# Pairing with an edge strand of HypA

How does a protein hold on to an exposed β-strand? Backbone hydrogen bonds can align a partner strand, but water competes for them, and the side chains must suit a mixture of oily and charged neighbors. The bacterial hydrogenase maturation factor HypA poses this problem where a strand runs beside a helix. Every structure and binding effect described here is computed, not measured.

The target sequence: MHELSIAQEIYRTSRAAVAAHGPGHLERVKVAVGELTAIEPDLLTFAWEALTGGGPDAGSVLDVEWHPARQFCAACNADKPRAQGTWLRLCPDCGQTLQVTGGQELDVLQVAFLPDGAGGETEGGNGRDG

The starting minibinder, 87 residues long: QRERDRYIINMRYREIRFGGGFRFILIWAEYFRYDRYDRVTEYRKQELIELRIRDGILIQRVRNIEYDFDRRRYRTTEEEYRYRERQ

Predicted structure:
């Protein structure tokens, strides 16, 4: 299952991005995941929780932005819906060959990081706002 | 309003396959530090200039654009990062 591998690299990337800011914890990491990557969002978030739960970033959230693949007709300059979930080869409106677009995204989009401060806060519901 | 600073990094790190593994590689990033009143106290930006493979090493050149709040001006530098194959 490669979701753990992907989560490990997301984590390494996120920590590298904040390395210059000293001690603290990751609050949230946002990623784009395309439908055609074969990555299951729920398995990825489960892997993230398993990976981070034993360390300084316990409680951090992996936010997965899902990107579906689409069928695009260049002649119509428009996306066309699947027929009952089935990919179509030909545009139902003009008969031209459809192109599969999108759905291959795998990007890290945002990191939110909270440096250590005087607050020393404990978890619980919201946990940190007064 | 808050007792501590917050860092937000908006970015595009894209998965790039290299050898038998992969890495998330920076395409661009903007780094913000906010004080407790949500005012920006640090700002910098990175942009990918070049990505190439040389002698089994992935070489990434980036442009850094940083605002110097004391001098109220931007500084631009370039940096090079090297990544070895993961497998």
């Amino acid at each position: 299952m490669h979701e753990l591998s992907i989560a490990q690299e997301i984590y390494r990337t996120s920590r590298a991005a904040v390395a210059a800011h000293g001690p603290g914890h990751l609050e949230r990491v946002k990623v784009a995941v395309g439908e055609l990557t074969a990555i299951e969002p729920d398995l990825l978030t489960f892997a993230w929780e398993a990976l981070t739960g034993g360390g300084p970033d316990a409680g951090s959230v992996l936010d997965v932005e899902w990107h579906p693949a689409r069928q695009f007709c260049a002649a119509c300059n428009a996306d066309k819906p699947r027929a009952q979930g089935t990919w179509l080869r030909l545009c139902p409106d003009c008969g031209q060959t459809l192109q599969v677009t999108g759905g291959q995204e795998l990007d890290v989009l945002q990191v939110a990081f909270l440096p250590d401060g005087a607050g020393g806060e404990t978890e619980g519901g919201n946990g940190r706002d007064g | 309003q808050r007792e501590r600073d917050r860092y937000i990094i908006n970015m595009r790190y894209r998965e790039i396959r290299f050898g038998g593994g992969f890495r998330f590689i920076l395409i661009w990033a903007e780094y913000f530090r906010y004080d407790r009143y949500d005012r920006v106290t640090e700002y910098r930006k990175q942009e990918l200039i070049e990505l190439r493979i040389r002698d089994g090493i992935l070489i990434q050149r980036v442009r850094n654009i940083e605002y110097d709040f004391d001098r109220r001006r931007y500084r631009t530098t370039e940096e090079e990062y090297r990544y070895r194959e993961r497998q």

The binder's first strand pairs with target residues L106 to F113, while its second lays F22 and F24 against the helix. Each design modifies the baseline, the best design so far.

## The paired strand and its neighbors

Is a design with N10→D and R44→K a tighter or a looser binder than the start? Tighter, by prediction, so both replacements enter the baseline. D10 keeps the first strand's hydrogen bond to target Q110. On the third strand, K44 meets target H21, where arginine has no lasting partner. The pose also shifts, and neither replacement can claim sole credit.

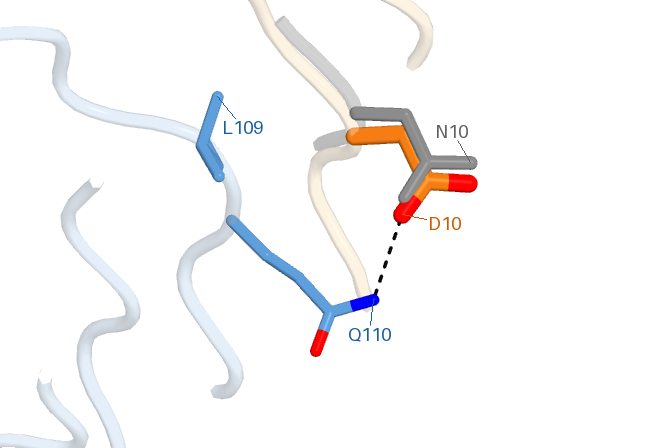
N10→D beside target L109 and Q110, with the old side chain gray, the new one orange and target residues blue. Each close-up shows one of several predicted models, with close polar atoms joined by dashes; the text counts only contacts that most of the models share.

Should we expect I8→M and M11→F to boost binding? No, expect a steep decline; the baseline stays. There, I8 touches target Q110 and A112, and M11 lies along target V108 to V111. The new design has no reliable pose, so crowding by the rigid ring is only a guess.

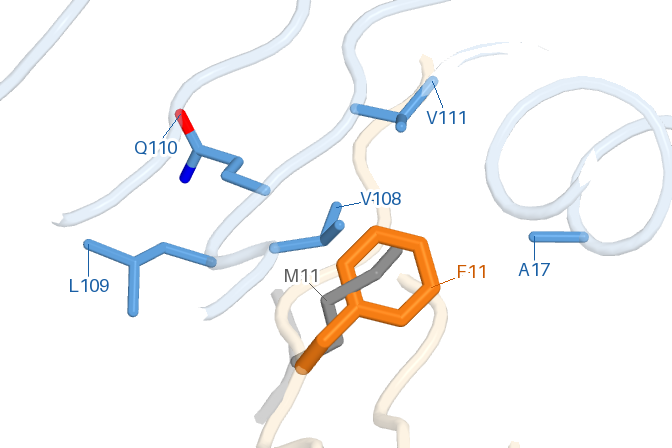
M11→F with target A17 and V108 to V111.

With E15→A, would the binder lose grip? No, its predicted grip tightens, and alanine is kept. Both residues touch target L106 and hydrogen-bond to it through the backbone, so contacts do not explain the gain. Shedding a negative charge near target D107 may help.

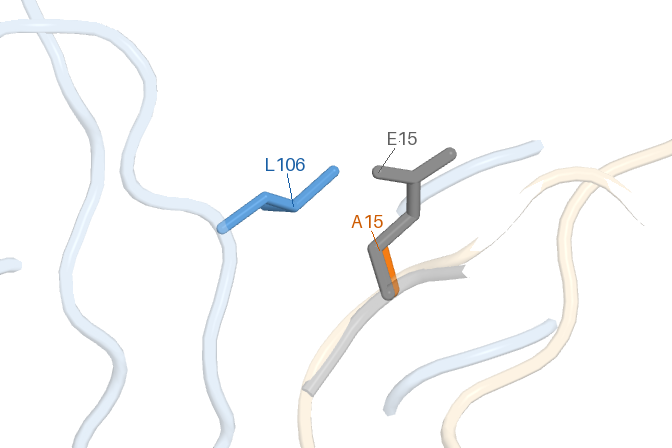
E15→A beside target L106.

Would R23→Y with K44→L tighten or loosen the grip? Loosen it, in the model, so neither is kept. Position 23, on the second strand, only grazes target E9 either way. Leucine loses lysine's contact with target H21, and the pose shifts, with binder R4 losing its salt bridge to target E27.

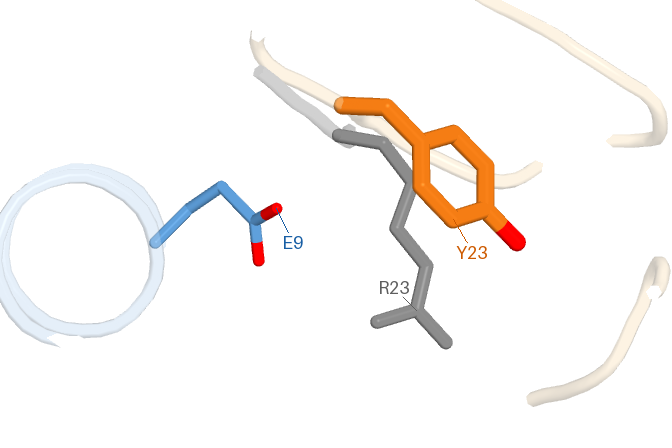
R23→Y near target E9.

## Around the target's D107

After R4→N and R14→W, how well does the design bind? Far less well, the prediction says, and both are dropped. The loop residue R4 and first-strand R14 form salt bridges with target E27 and D107, respectively. Neither neutral replacement can do so, and binder Y13 also loses its backbone bond to target V108, suggesting that the pairing frays.

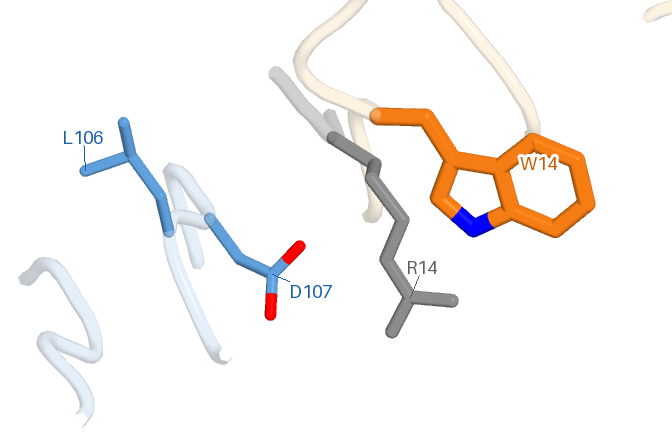
R14→W beside target L106 and D107.

Plainly, do R14→N and F24→S help or harm? They greatly harm predicted binding, and the baseline stands. F24 spans target E9, I10 and T13 on the helix and L106 to V108 on the strand; little serine holds none of them. Asparagine also gives up the salt bridge to target D107. Either loss could account for the decline.

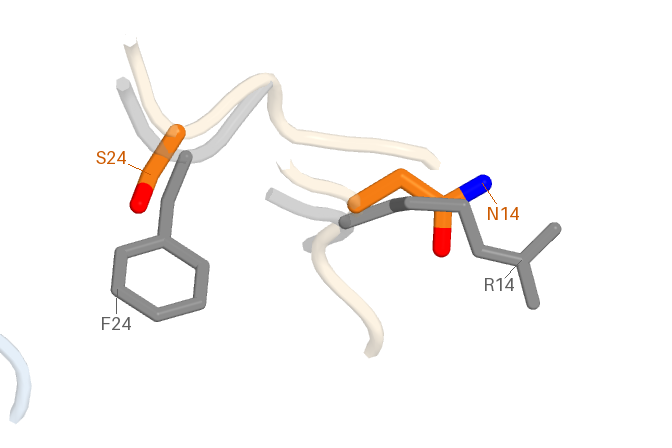
F24→S and R14→N, with the old binder laid onto the new pose.

## Between strand and helix

Against the baseline, is a design with M11→A and Y13→F tighter or looser? Neither; predicted affinity is about equal, and it is set aside. Alanine loses methionine's packing but keeps the backbone bond to target L109. Phenylalanine retains tyrosine's contacts with target T13 and V108 and adds A17, possibly compensating.

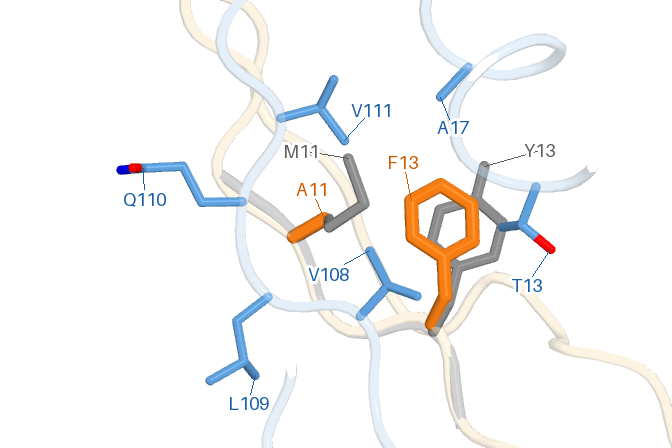
M11→A and Y13→F with target T13, A17 and V108 to V111.

Should Y31→H and F32→R, on the second strand, boost binding? Yes, a boost is predicted, and both join the baseline. Y31 rests against target H21 and F113; histidine gives up the latter but adds a hydrogen bond to H21. Position 32 has no stable target contact either way, though arginine may suit solvent better. Their contributions cannot be separated.

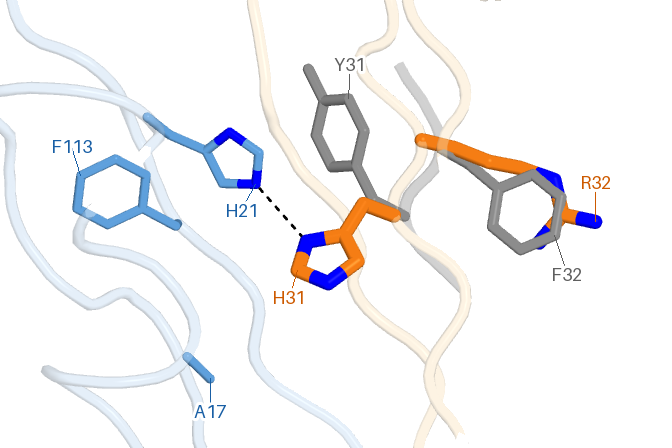
Y31→H and F32→R with target A17, H21 and F113.

Would R6→W with D10→Y cost the binder its grip? No, the modelled grip stays about the same, and the baseline remains. Tryptophan trades the salt bridge with target E27 for glancing contact with F113 to P115. Tyrosine leans on target Q110 instead of hydrogen-bonding to it. Neither polar interaction seems indispensable.

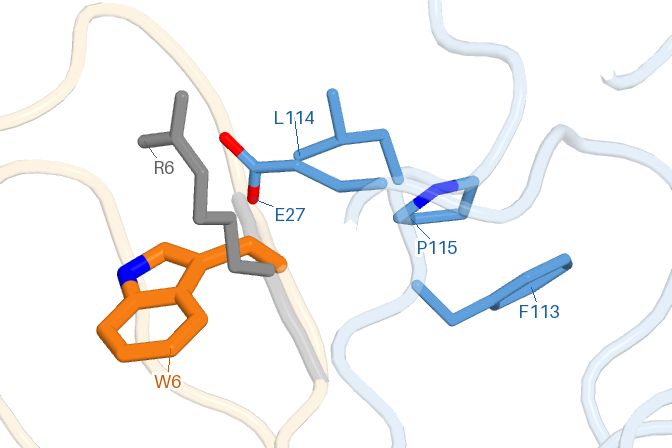
R6→W with target E27 and F113 to P115.

Would Y13→V and F24→Y tighten or loosen the hold? Loosen it, by computation, so both are discarded. Valine keeps its backbone bond to target V108 but falls short of T13. Y24 retains phenylalanine's contacts except target D107; partly burying its hydroxyl may carry a cost.

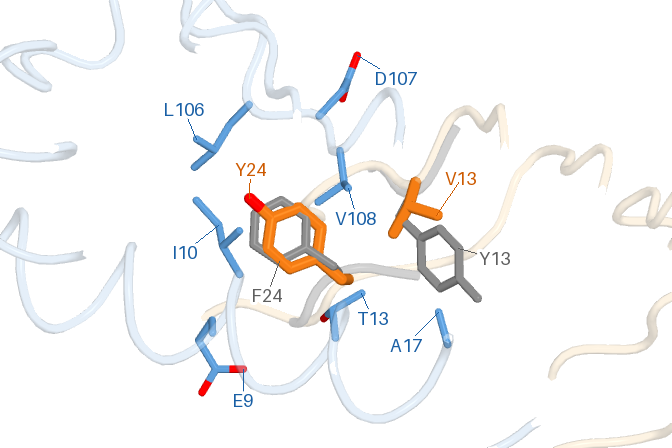
Y13→V and F24→Y amid target E9, I10, T13, A17 and L106 to V108.

## The first strand and its leading loop

After R6→A and I9→S, how well does the design bind? About as well as before, by prediction, and neither is adopted. The salt bridge to target E27 and isoleucine's packing against target V111 disappear, as does binder H31's hydrogen bond. Serine preserves the backbone bond to target V111, which may be enough.

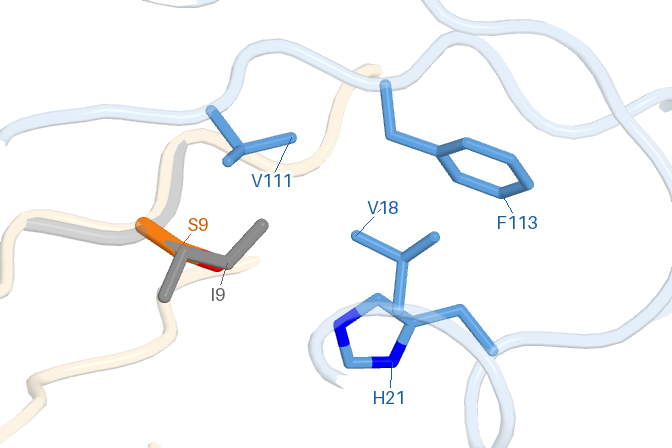
I9→S among target V18, H21, V111 and F113.

Does R4→E help or harm? Neither, really, in the model, so arginine stays. R4 lies against target L114 and hydrogen-bonds to the backbone of target P115, whereas glutamate merely brushes L114. Tolerance of a reversed charge suggests that this loop position contributes little here.

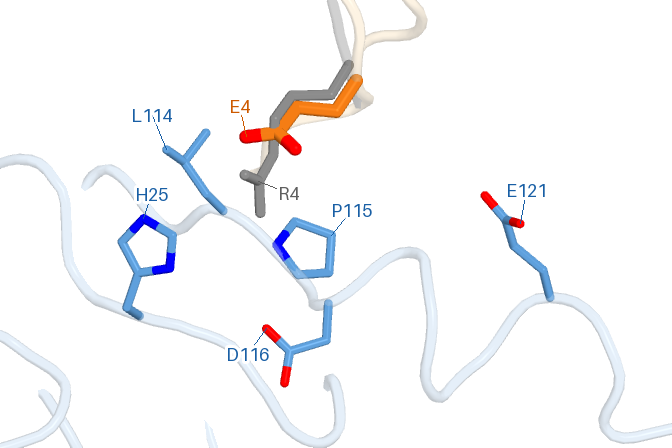
R4→E near target H25, L114, P115, D116 and E121.

Is a design with M11→Q and Y13→M tighter or looser? Neither; computed affinity roughly matches the baseline, which stays. Glutamine still touches target V108 and L109, methionine touches V108, and both backbone bonds survive. Position 13 loses target T13, as it does with valine, so that loss alone is unlikely to explain the valine design's decline.

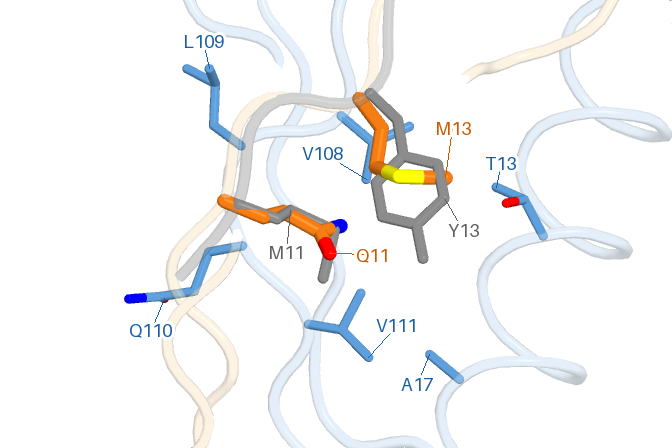
M11→Q and Y13→M with target T13, A17 and V108 to V111.

Should we expect a boost from R4→I and I9→R? No, expect a large decline; both are rejected. Isoleucine loses the loop's hydrogen bond to target P115. R9 gains hydrogen bonds to target H21 and the A17 backbone but stops packing against V111. Since position 4 tolerates glutamate, the likelier culprit is a bulky charge in position 9's largely oily surroundings.

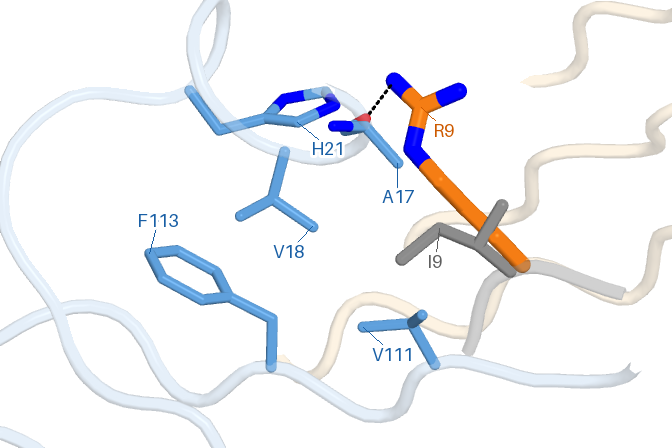
I9→R among target A17, V18, H21, V111 and F113.

## The polar margins

With D5→I and R23→D, would the grip slip? No, it is predicted to stay much the same, and the baseline is retained. Loop position 5 only skims target L114 and P115 either way, with isoleucine also brushing A118. Aspartate removes a positive charge near target R12, but hardly touches that residue.

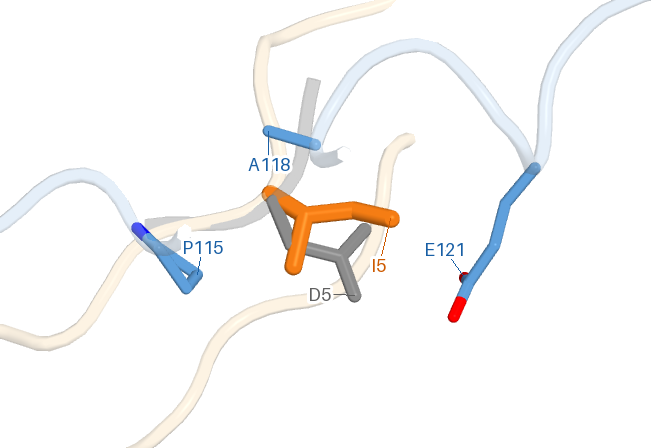
D5→I near target P115, A118 and E121.

Do D10→I and R32→I help or harm? They harm predicted binding, and neither is kept. Isoleucine at 10 cannot make the hydrogen bond to target Q110 and scarcely touches it. The tolerated tyrosine also lacks that bond but offers packing instead. Position 32 still has no lasting target contact, so contacts cannot explain any part it plays.

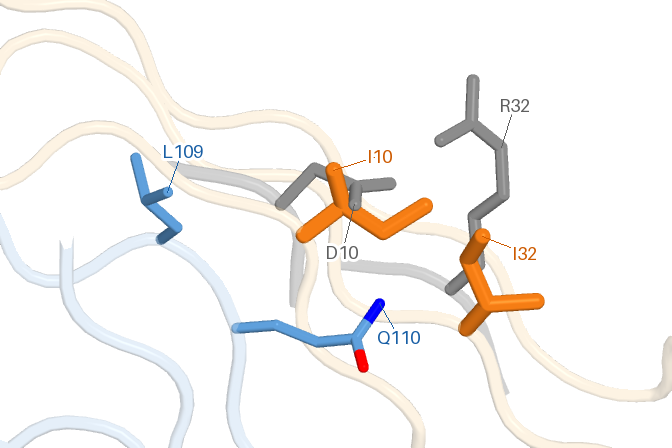
D10→I and R32→I with target L109 and Q110.

## The whole interface

The best design carries N10→D, E15→A, Y31→H, F32→R and R44→K, and is predicted to bind far better than the start.

Its sequence: QRERDRYIIDMRYRAIRFGGGFRFILIWAEHRRYDRYDRVTEYKKQELIELRIRDGILIQRVRNIEYDFDRRRYRTTEEEYRYRERQ

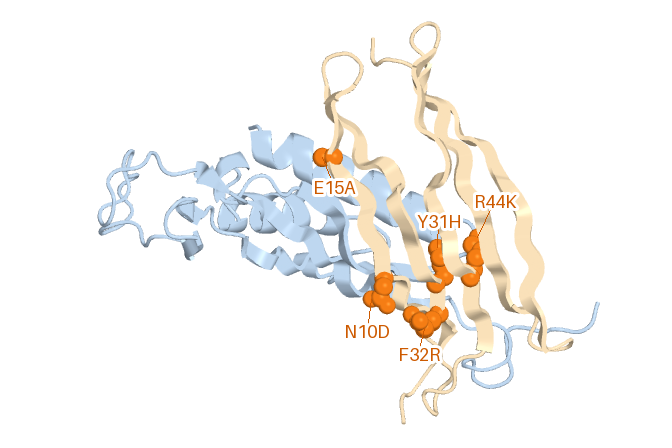
The final complex, with the target pale blue, the binder pale orange and side chains changed from the start as orange spheres.

What, then, does HypA want? The predictions favor a binder strand whose positions 7, 9, 11, 13 and 15 pair through the backbone, with alanine preferred to glutamate at 15. They favor phenylalanine at 24, bridging helix and strand, and arginine at 14, facing target D107, although neither is tested alone. Histidine at 31 and a side chain at 10 that engages target Q110 also accompany the better designs.

Binder positions 6, 11 and 13 accept several side chains. Judging from paired replacements, the predictions advise against a large charged residue at 9, a neutral one at 14, serine or tyrosine at 24, and phenylalanine at 11 combined with methionine at 8.